The target is a LytTR family DNA-binding domain-containing protein from Bacteroides.

Target sequence: MDNLIFTSESVILYERKRIHALKYEEIICITTDRPYLVITTVESLQMFIQMSLSKVGELLPDYFCLCNQSTIINLTYAYLYEEHNGHFFVSLSAMLEPFEVSRRCKRNIKNKMLYINKNRGL

Starting minibinder sequence: ETDAEKAFRLVDEGEAAGLLPRRLAERHRRQLRNLREDARETAKGRRVLRHQVRYTERYLAALRRLAQ

Modelled complex:
Amino acid sequence: MDNLIFTSESVILYERKRIHALKYEEIICITTDRPYLVITTVESLQMFIQMSLSKVGELLPDYFCLCNQSTIINLTYAYLYEEHNGHFFVSLSAMLEPFEVSRRCKRNIKNKMLYINKNRGL
Amino acid sequence: ETDAEKAFRLVDEGEAAGLLPRRLAERHRRQLRNLREDARETAKGRRVLRHQVRYTERYLAALRRLAQ
């Protein structure tokens, strides 16, 4: 199991020979690649951790949301929410394919996108 | 060509093409040196390196499309 410490601004990852401090603002999303979770950063770097998706979701700031059973997204990067043929999608970056949003996650994501966009200082 | 060699080549090409600023390219190279070391020693490290290569390819391809 990788050693992880969640602070107010960062997750600290303890690896074999290195310690990484990863600010929450650098994280775009967390996806699954069993048995690992894959953390993807804005600079397109990926880090692998061994922890359950639900546990990570509990420890992250509240602007991180589950969008489906395999994905947590950082809503501060969300710029488009859309529906196609009864399926829902959120886009975080023009360089990433949209993430499908499960029906049970839809309302929370929509509500938080509106709230977060109000607070971006636009 | 090994996964490591490919990864470094992609970063070099991205920087040369103006798709990756020097600071970002240097951060990628630092991570790739670490991943290369881990990949020599563990199966997890080899998997992480391969995953990063695939992601970097997609990322740079997307940047090229936007830069047309």

None of these binders has been made or tested, so all structures and binding effects are predictions.

Trial 1. What happens when the starting binder, the first baseline, receives p.Arg27Tyr in helix 2 and p.Arg47Trp, p.His51Lys and p.Tyr55Thr in helix 3?

Result: The modelled interaction gets weaker, and the baseline stays. In the starting binder, Arg27 and Arg47 form salt bridges with target Glu43 and Asp33, respectively, while His51 and Tyr55 lie against the target's strands. Removing both charge pairs may contribute, but the variant cannot be placed reliably, and no single mutation can be blamed.

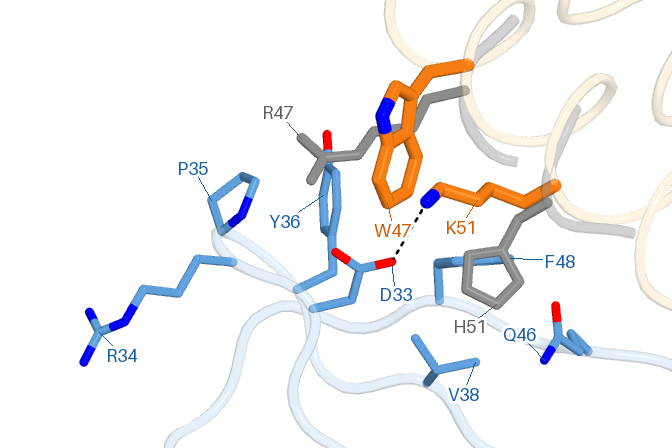
Mutations p.Arg47Trp and p.His51Lys near target Asp33, Tyr36 and Phe48, with old side chains gray, new ones orange and target residues blue. Each close-up shows one of several predicted models, with close polar atoms joined by dashes; the description keeps to bonds found in a majority of the models.

Trial 2. What does p.Asp38Pro do in the binder's helix 2?

Result: Computed binding goes down sharply, and the mutation is dropped. Binder Asp38 pairs with the positive charge of target Arg18. Proline cannot form that salt bridge and, lacking a backbone amide hydrogen, tends to disrupt helices. Either effect could matter, though there is no dependable model of this complex to inspect.

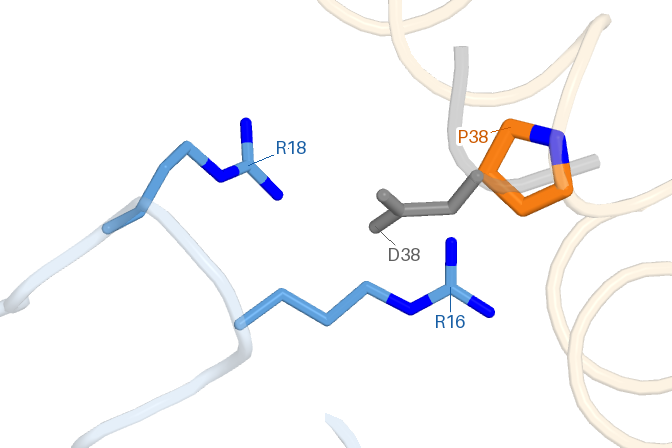
Mutation p.Asp38Pro with target Arg16 and Arg18.

Trial 3. How does the binder fare with p.Leu24Glu and p.Arg27Ala in helix 2, plus p.Val48Ala and p.Tyr59Val in helix 3?

Result: Computed binding is about the same, so the baseline holds. Binder position 24 loses steady contact with target Glu43, and position 27 gives up its salt bridge to that residue. The binder's smaller Ala48 and Val59 still reach target Phe48 and Met95, respectively. The Arg27 salt bridge appears dispensable here, although opposing effects could be cancelling.

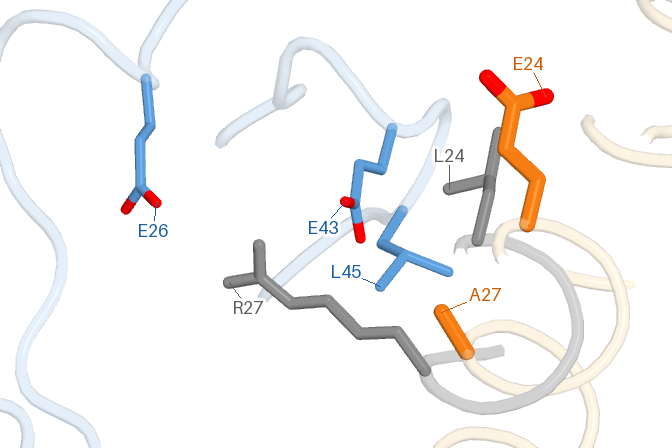
Mutations p.Arg27Ala and p.Leu24Glu with target Glu43 and Leu45.

Trial 4. What follows from pairing p.Val48Ala with p.Tyr55Phe in helix 3?

Result: The modelled interface improves, and this variant becomes the baseline. Binder Ala48 still touches target Phe48, and binder Phe55 keeps the tyrosine's contacts with target Thr40, Ser44, Gln46 and Leu96. Binder Lys44 now rests against target Phe48 and hydrogen-bonds to its backbone, while hydrogen bonds from helix 2 to target Ser44 and Arg18 disappear. Trimming the side chains may let helix 3 settle more comfortably, but the credit belongs to the pair.

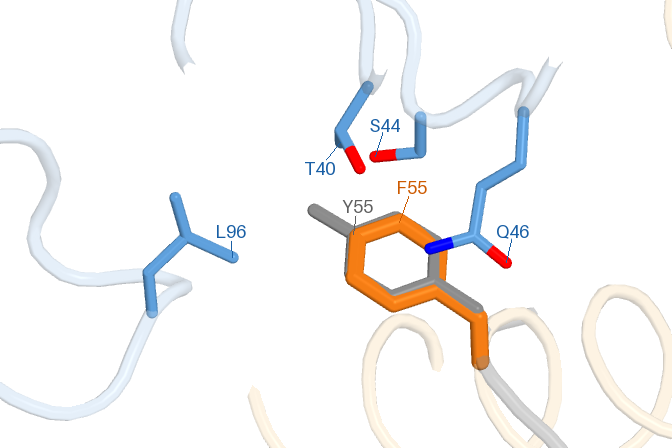
Mutation p.Tyr55Phe among target Thr40, Ser44, Gln46 and Leu96.

Trial 5. What is the effect of p.Phe55Gln, which exchanges a ring for an amide?

Result: The modelled interaction gets much stronger, and Gln55 enters the baseline. The glutamine gives up contact with target Thr40 and Leu96, stays against Ser44 and Gln46, and adds a hydrogen bond to Ser44. A slimmer, more flexible side chain may fit beside these polar target residues more easily than a rigid ring does in this background.

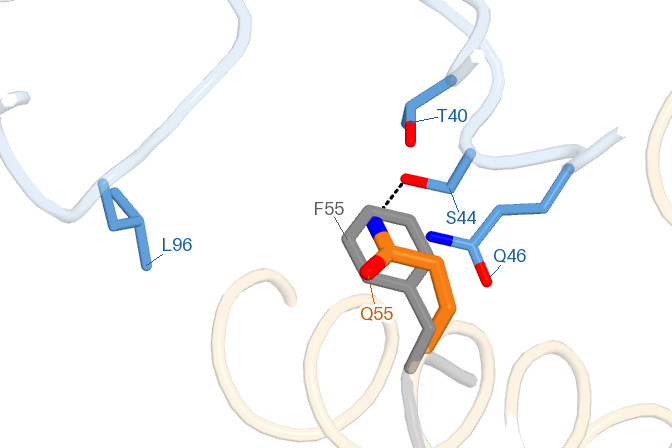
Mutation p.Phe55Gln with target Thr40, Ser44, Gln46 and Leu96.

Trial 6. How does p.Gln55Met compare at the same position?

Result: Computed binding is essentially unchanged, and glutamine stays. Methionine lies against target Ser44 and Gln46 without the hydrogen bond. Since both side chains are flexible and similar in length, shape may matter more here than that bond.

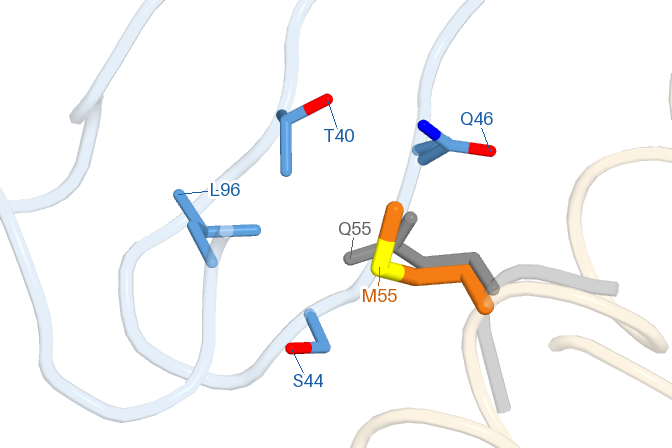
Mutation p.Gln55Met beside target Ser44 and Gln46.

Trial 7. What comes of p.Asp38Tyr in helix 2?

Result: The modelled interface deteriorates severely, so aspartate is kept. Binder Asp38 forms a salt bridge with target Arg18 while sitting near the like charge of target Glu15. Tyrosine touches Glu15 and hydrogen-bonds to it, but forfeits the bridge. Together with the proline result, this suggests that the pairing with Arg18 outweighs the nearby repulsion.

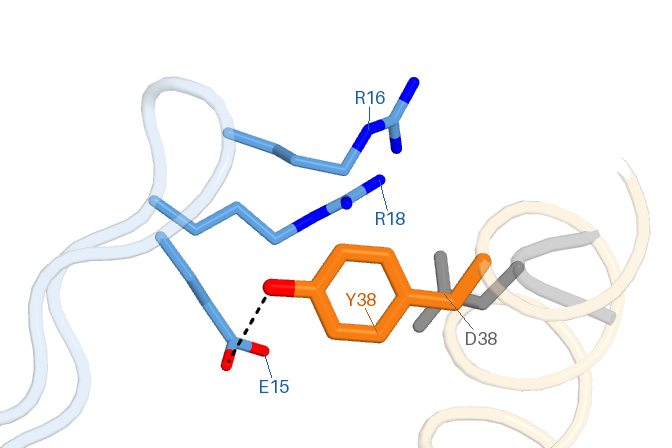
Mutation p.Asp38Tyr with target Glu15, Arg16 and Arg18.

Trial 8. What happens with p.His51Asn and p.Gln55His together in helix 3?

Result: The variant underperforms in silico by a wide margin and is set aside. Binder Asn51 preserves the hydrogen bond to target Asp33 but no longer packs against it. Binder His55 preserves the bond to target Ser44 and also reaches Thr40. Elsewhere, binder Arg47 and Gln52 lose packing with target Asp33 and Leu45, respectively. A poorer fit despite intact hydrogen bonds is plausible, and either mutation could be responsible.

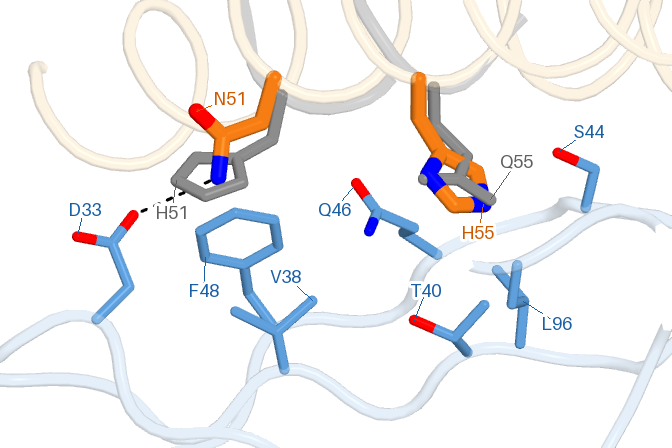
Mutations p.Gln55His and p.His51Asn with target Asp33, Thr40, Ser44 and Phe48.

Trial 9. How do p.Lys44Val and p.Gln55Trp, both in helix 3, affect the design?

Result: Computed binding goes down steeply, and neither is kept. Binder Val44 still meets target Tyr36 and Phe48 but cannot replace the lysine's salt bridge to target Asp2. Binder Trp55 reaches target Thr40 and Leu96 while losing Ser44 altogether. The missing charge, the bulky ring or both may account for the decline.

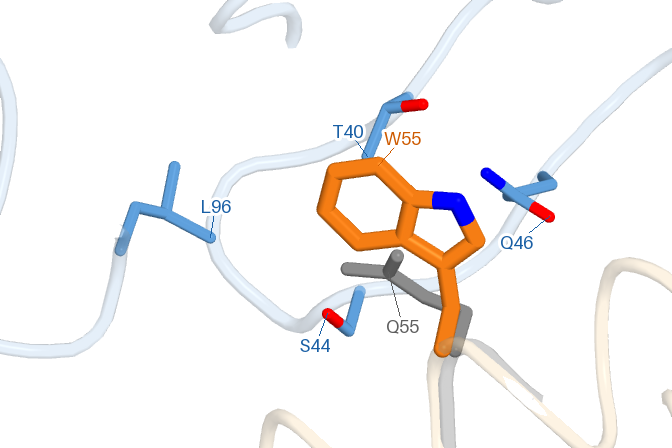
Mutation p.Gln55Trp among target Thr40, Ser44, Gln46 and Leu96.

Trial 10. What does p.Leu24Val do in helix 2?

Result: Computed binding goes up, and Val24 joins the baseline. Leucine and valine both rest against target Glu43, so the contacts do not explain the shorter side chain's advantage.

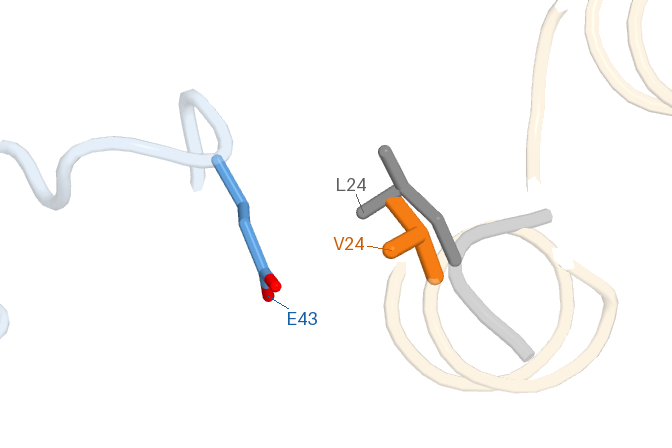
Mutation p.Leu24Val next to target Glu43.

Trial 11. What is the outcome of p.Asn34Ser in helix 2 with p.His51Lys in helix 3?

Result: The modelled interaction gets far weaker, leaving the baseline in place. Beforehand, binder Asn34 touches target Arg18, and binder His51 lies against target Asp33 and Phe48, hydrogen-bonding to the former. The variant's position on the target is too uncertain to assign new contacts. Lys51 also appears in trial 1, which casts suspicion on it, but neither trial isolates it.

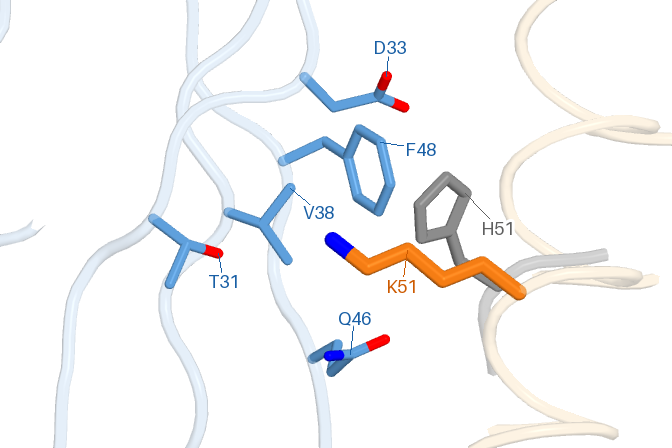
Mutation p.His51Lys, with the variant overlaid on the earlier design's pose, near target Asp33, Val38 and Phe48.

Trial 12. How does the binder respond to p.Ala7Tyr in helix 1, p.Gln31His in helix 2, and p.Gln55Phe and p.Tyr59Val in helix 3?

Result: The combination outperforms the baseline in silico, and all four mutations carry forward. Binder Tyr7 only grazes target Leu45, while binder His31 keeps the contact with Leu45 and the hydrogen bond to the target's Gln46 backbone. Binder Phe55 trades the bond to target Ser44 for contact with Thr40 and Leu96, and binder Val59 retains target Ser44 and Met95 but not Glu43.

Elsewhere, binder Glu37 gains a salt bridge to target Arg18, binder Lys44 regains its bond to the target's Phe48 backbone, and binder His51 reaches target Val38 while losing its bond to Asp33. Because glutamine does far better than phenylalanine in trial 5, the accompanying mutations probably offset the ring's return or change what fits there.

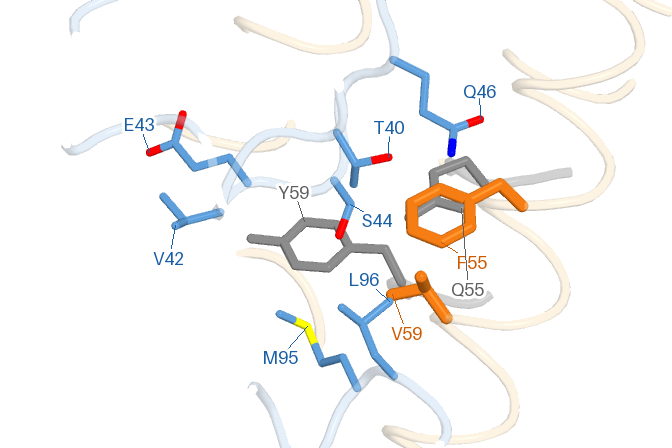
Mutations p.Gln55Phe and p.Tyr59Val with target Thr40, Ser44, Met95 and Leu96.

Trial 13. What does p.His51Arg do on its own in helix 3?

Result: The variant performs about equally in silico, and histidine remains. Arginine keeps the packing with target Asp33, Val38 and Phe48, exchanging a hydrogen bond to target Gln46 for a salt bridge to Asp33. Losses elsewhere, including binder Val59's contact with target Met95, may cancel any benefit from the new charge pair.

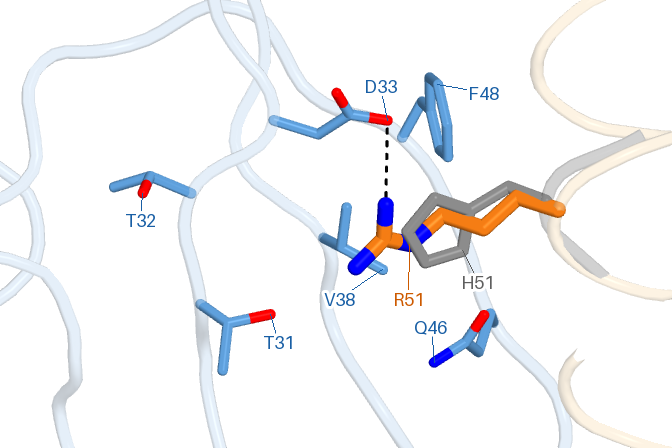
Mutation p.His51Arg with target Asp33, Val38, Gln46 and Phe48.

Trial 14. What follows from p.Leu66Glu near the end of helix 3?

Result: Computed binding holds roughly steady, and the baseline keeps leucine. Both side chains touch target Ala94. Binder His28 gains a hydrogen bond to target Ser44, while binder Leu63 loses contact with target Met95. Position 66 seems peripheral enough to tolerate a charge.

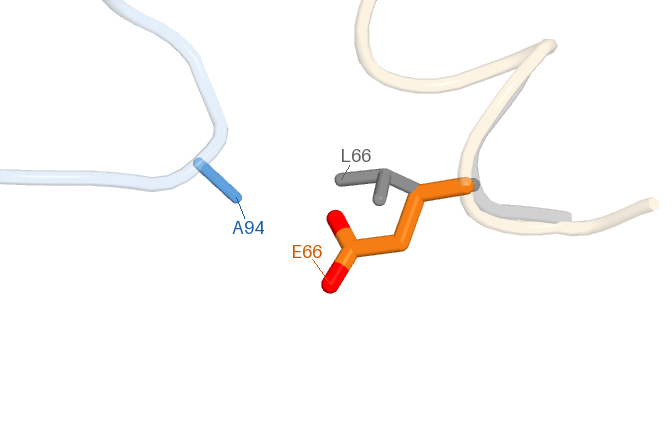
Mutation p.Leu66Glu beside target Ala94.

Trial 15. What happens when helix 3 takes p.Ala48Leu, p.Phe55Leu, p.Ala62Leu and p.Leu66Phe?

Result: The modelled interface deteriorates, and the set is discarded. Binder Leu48 adds contact with target Gln46 and Met47, but binder Leu55 no longer reaches target Thr40 or Leu96. Binder position 62 shifts from target Met95 to Glu97, and position 66 loses steady contact with the target. A looser fit along the target loop around Met95 may outweigh the added packing, though the individual effects are unresolved.

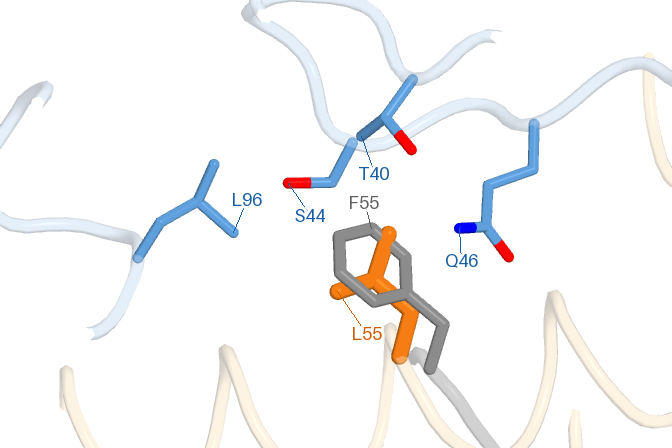
Mutation p.Phe55Leu with target Thr40, Ser44, Gln46 and Leu96.

Trial 16. How does the design fare with p.His31Gln and p.Asn34Tyr in helix 2, plus p.Lys44Phe and p.His51Arg in helix 3?

Result: It underperforms heavily in silico, and the baseline stands. Binder Gln31 keeps the histidine's contacts, binder Tyr34 touches target His20 as well as Arg18, and binder Arg51 again pairs with target Asp33. Binder Phe44 lies against target Tyr36 and Phe48 but lacks the lysine's hydrogen bond to the Phe48 backbone. Since Arg51 alone is about neutral, the cost probably comes from the other mutations or their combination.

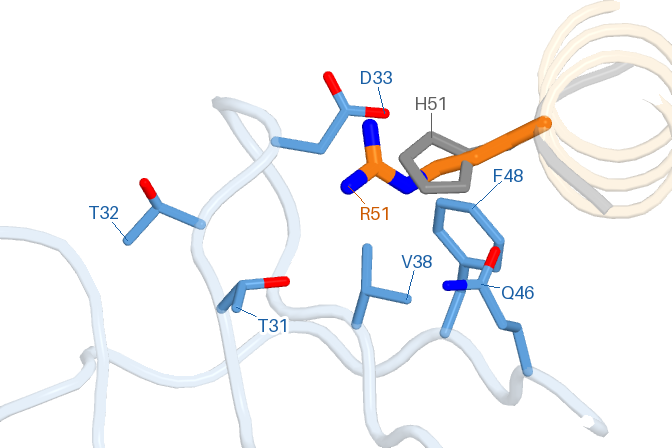
Mutation p.His51Arg near target Asp33, Val38 and Phe48.

The best design overall comes from trial 12. It has a confidently predicted interface and far outperforms the start in silico, differing from it by p.Ala7Tyr, p.Leu24Val, p.Gln31His, p.Val48Ala, p.Tyr55Phe and p.Tyr59Val.

Final sequence: ETDAEKYFRLVDEGEAAGLLPRRVAERHRRHLRNLREDARETAKGRRALRHQVRFTERVLAALRRLAQ

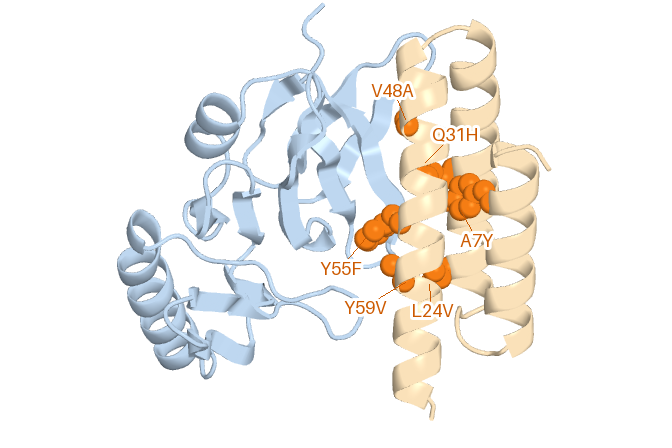
The final complex, with the target pale blue, the binder pale orange and side chains that differ from the start as orange spheres.

Against this target, the predictions favor a binder that engages through helices 2 and 3. Helix 2 is best served by acidic residues facing target Arg16, Lys17 and Arg18: Asp38 has the most direct support, with Glu37 and Glu41 adding salt bridges. Valine is preferred to leucine at binder position 24. Binder His28, His31 and Gln52 supply hydrogen bonds to the target backbone from Glu43 to Gln46.

On helix 3, the predictions favor keeping Lys44 beside target Tyr36 and Phe48, and Arg47 opposite target Asp33, though neither is varied alone. Alanine suffices at binder position 48, and histidine or arginine suits 51. Position 55 prefers flexible glutamine or methionine in single comparisons, yet accommodates phenylalanine in the best combination. Nonpolar side chains at binder positions 59, 62 and 63 cover target Met95.

The predictions most clearly disfavor proline or tyrosine at binder position 38. With less certainty, because these mutations come in groups, they also argue against lysine or asparagine at 51, valine or phenylalanine at 44, and histidine or tryptophan at 55.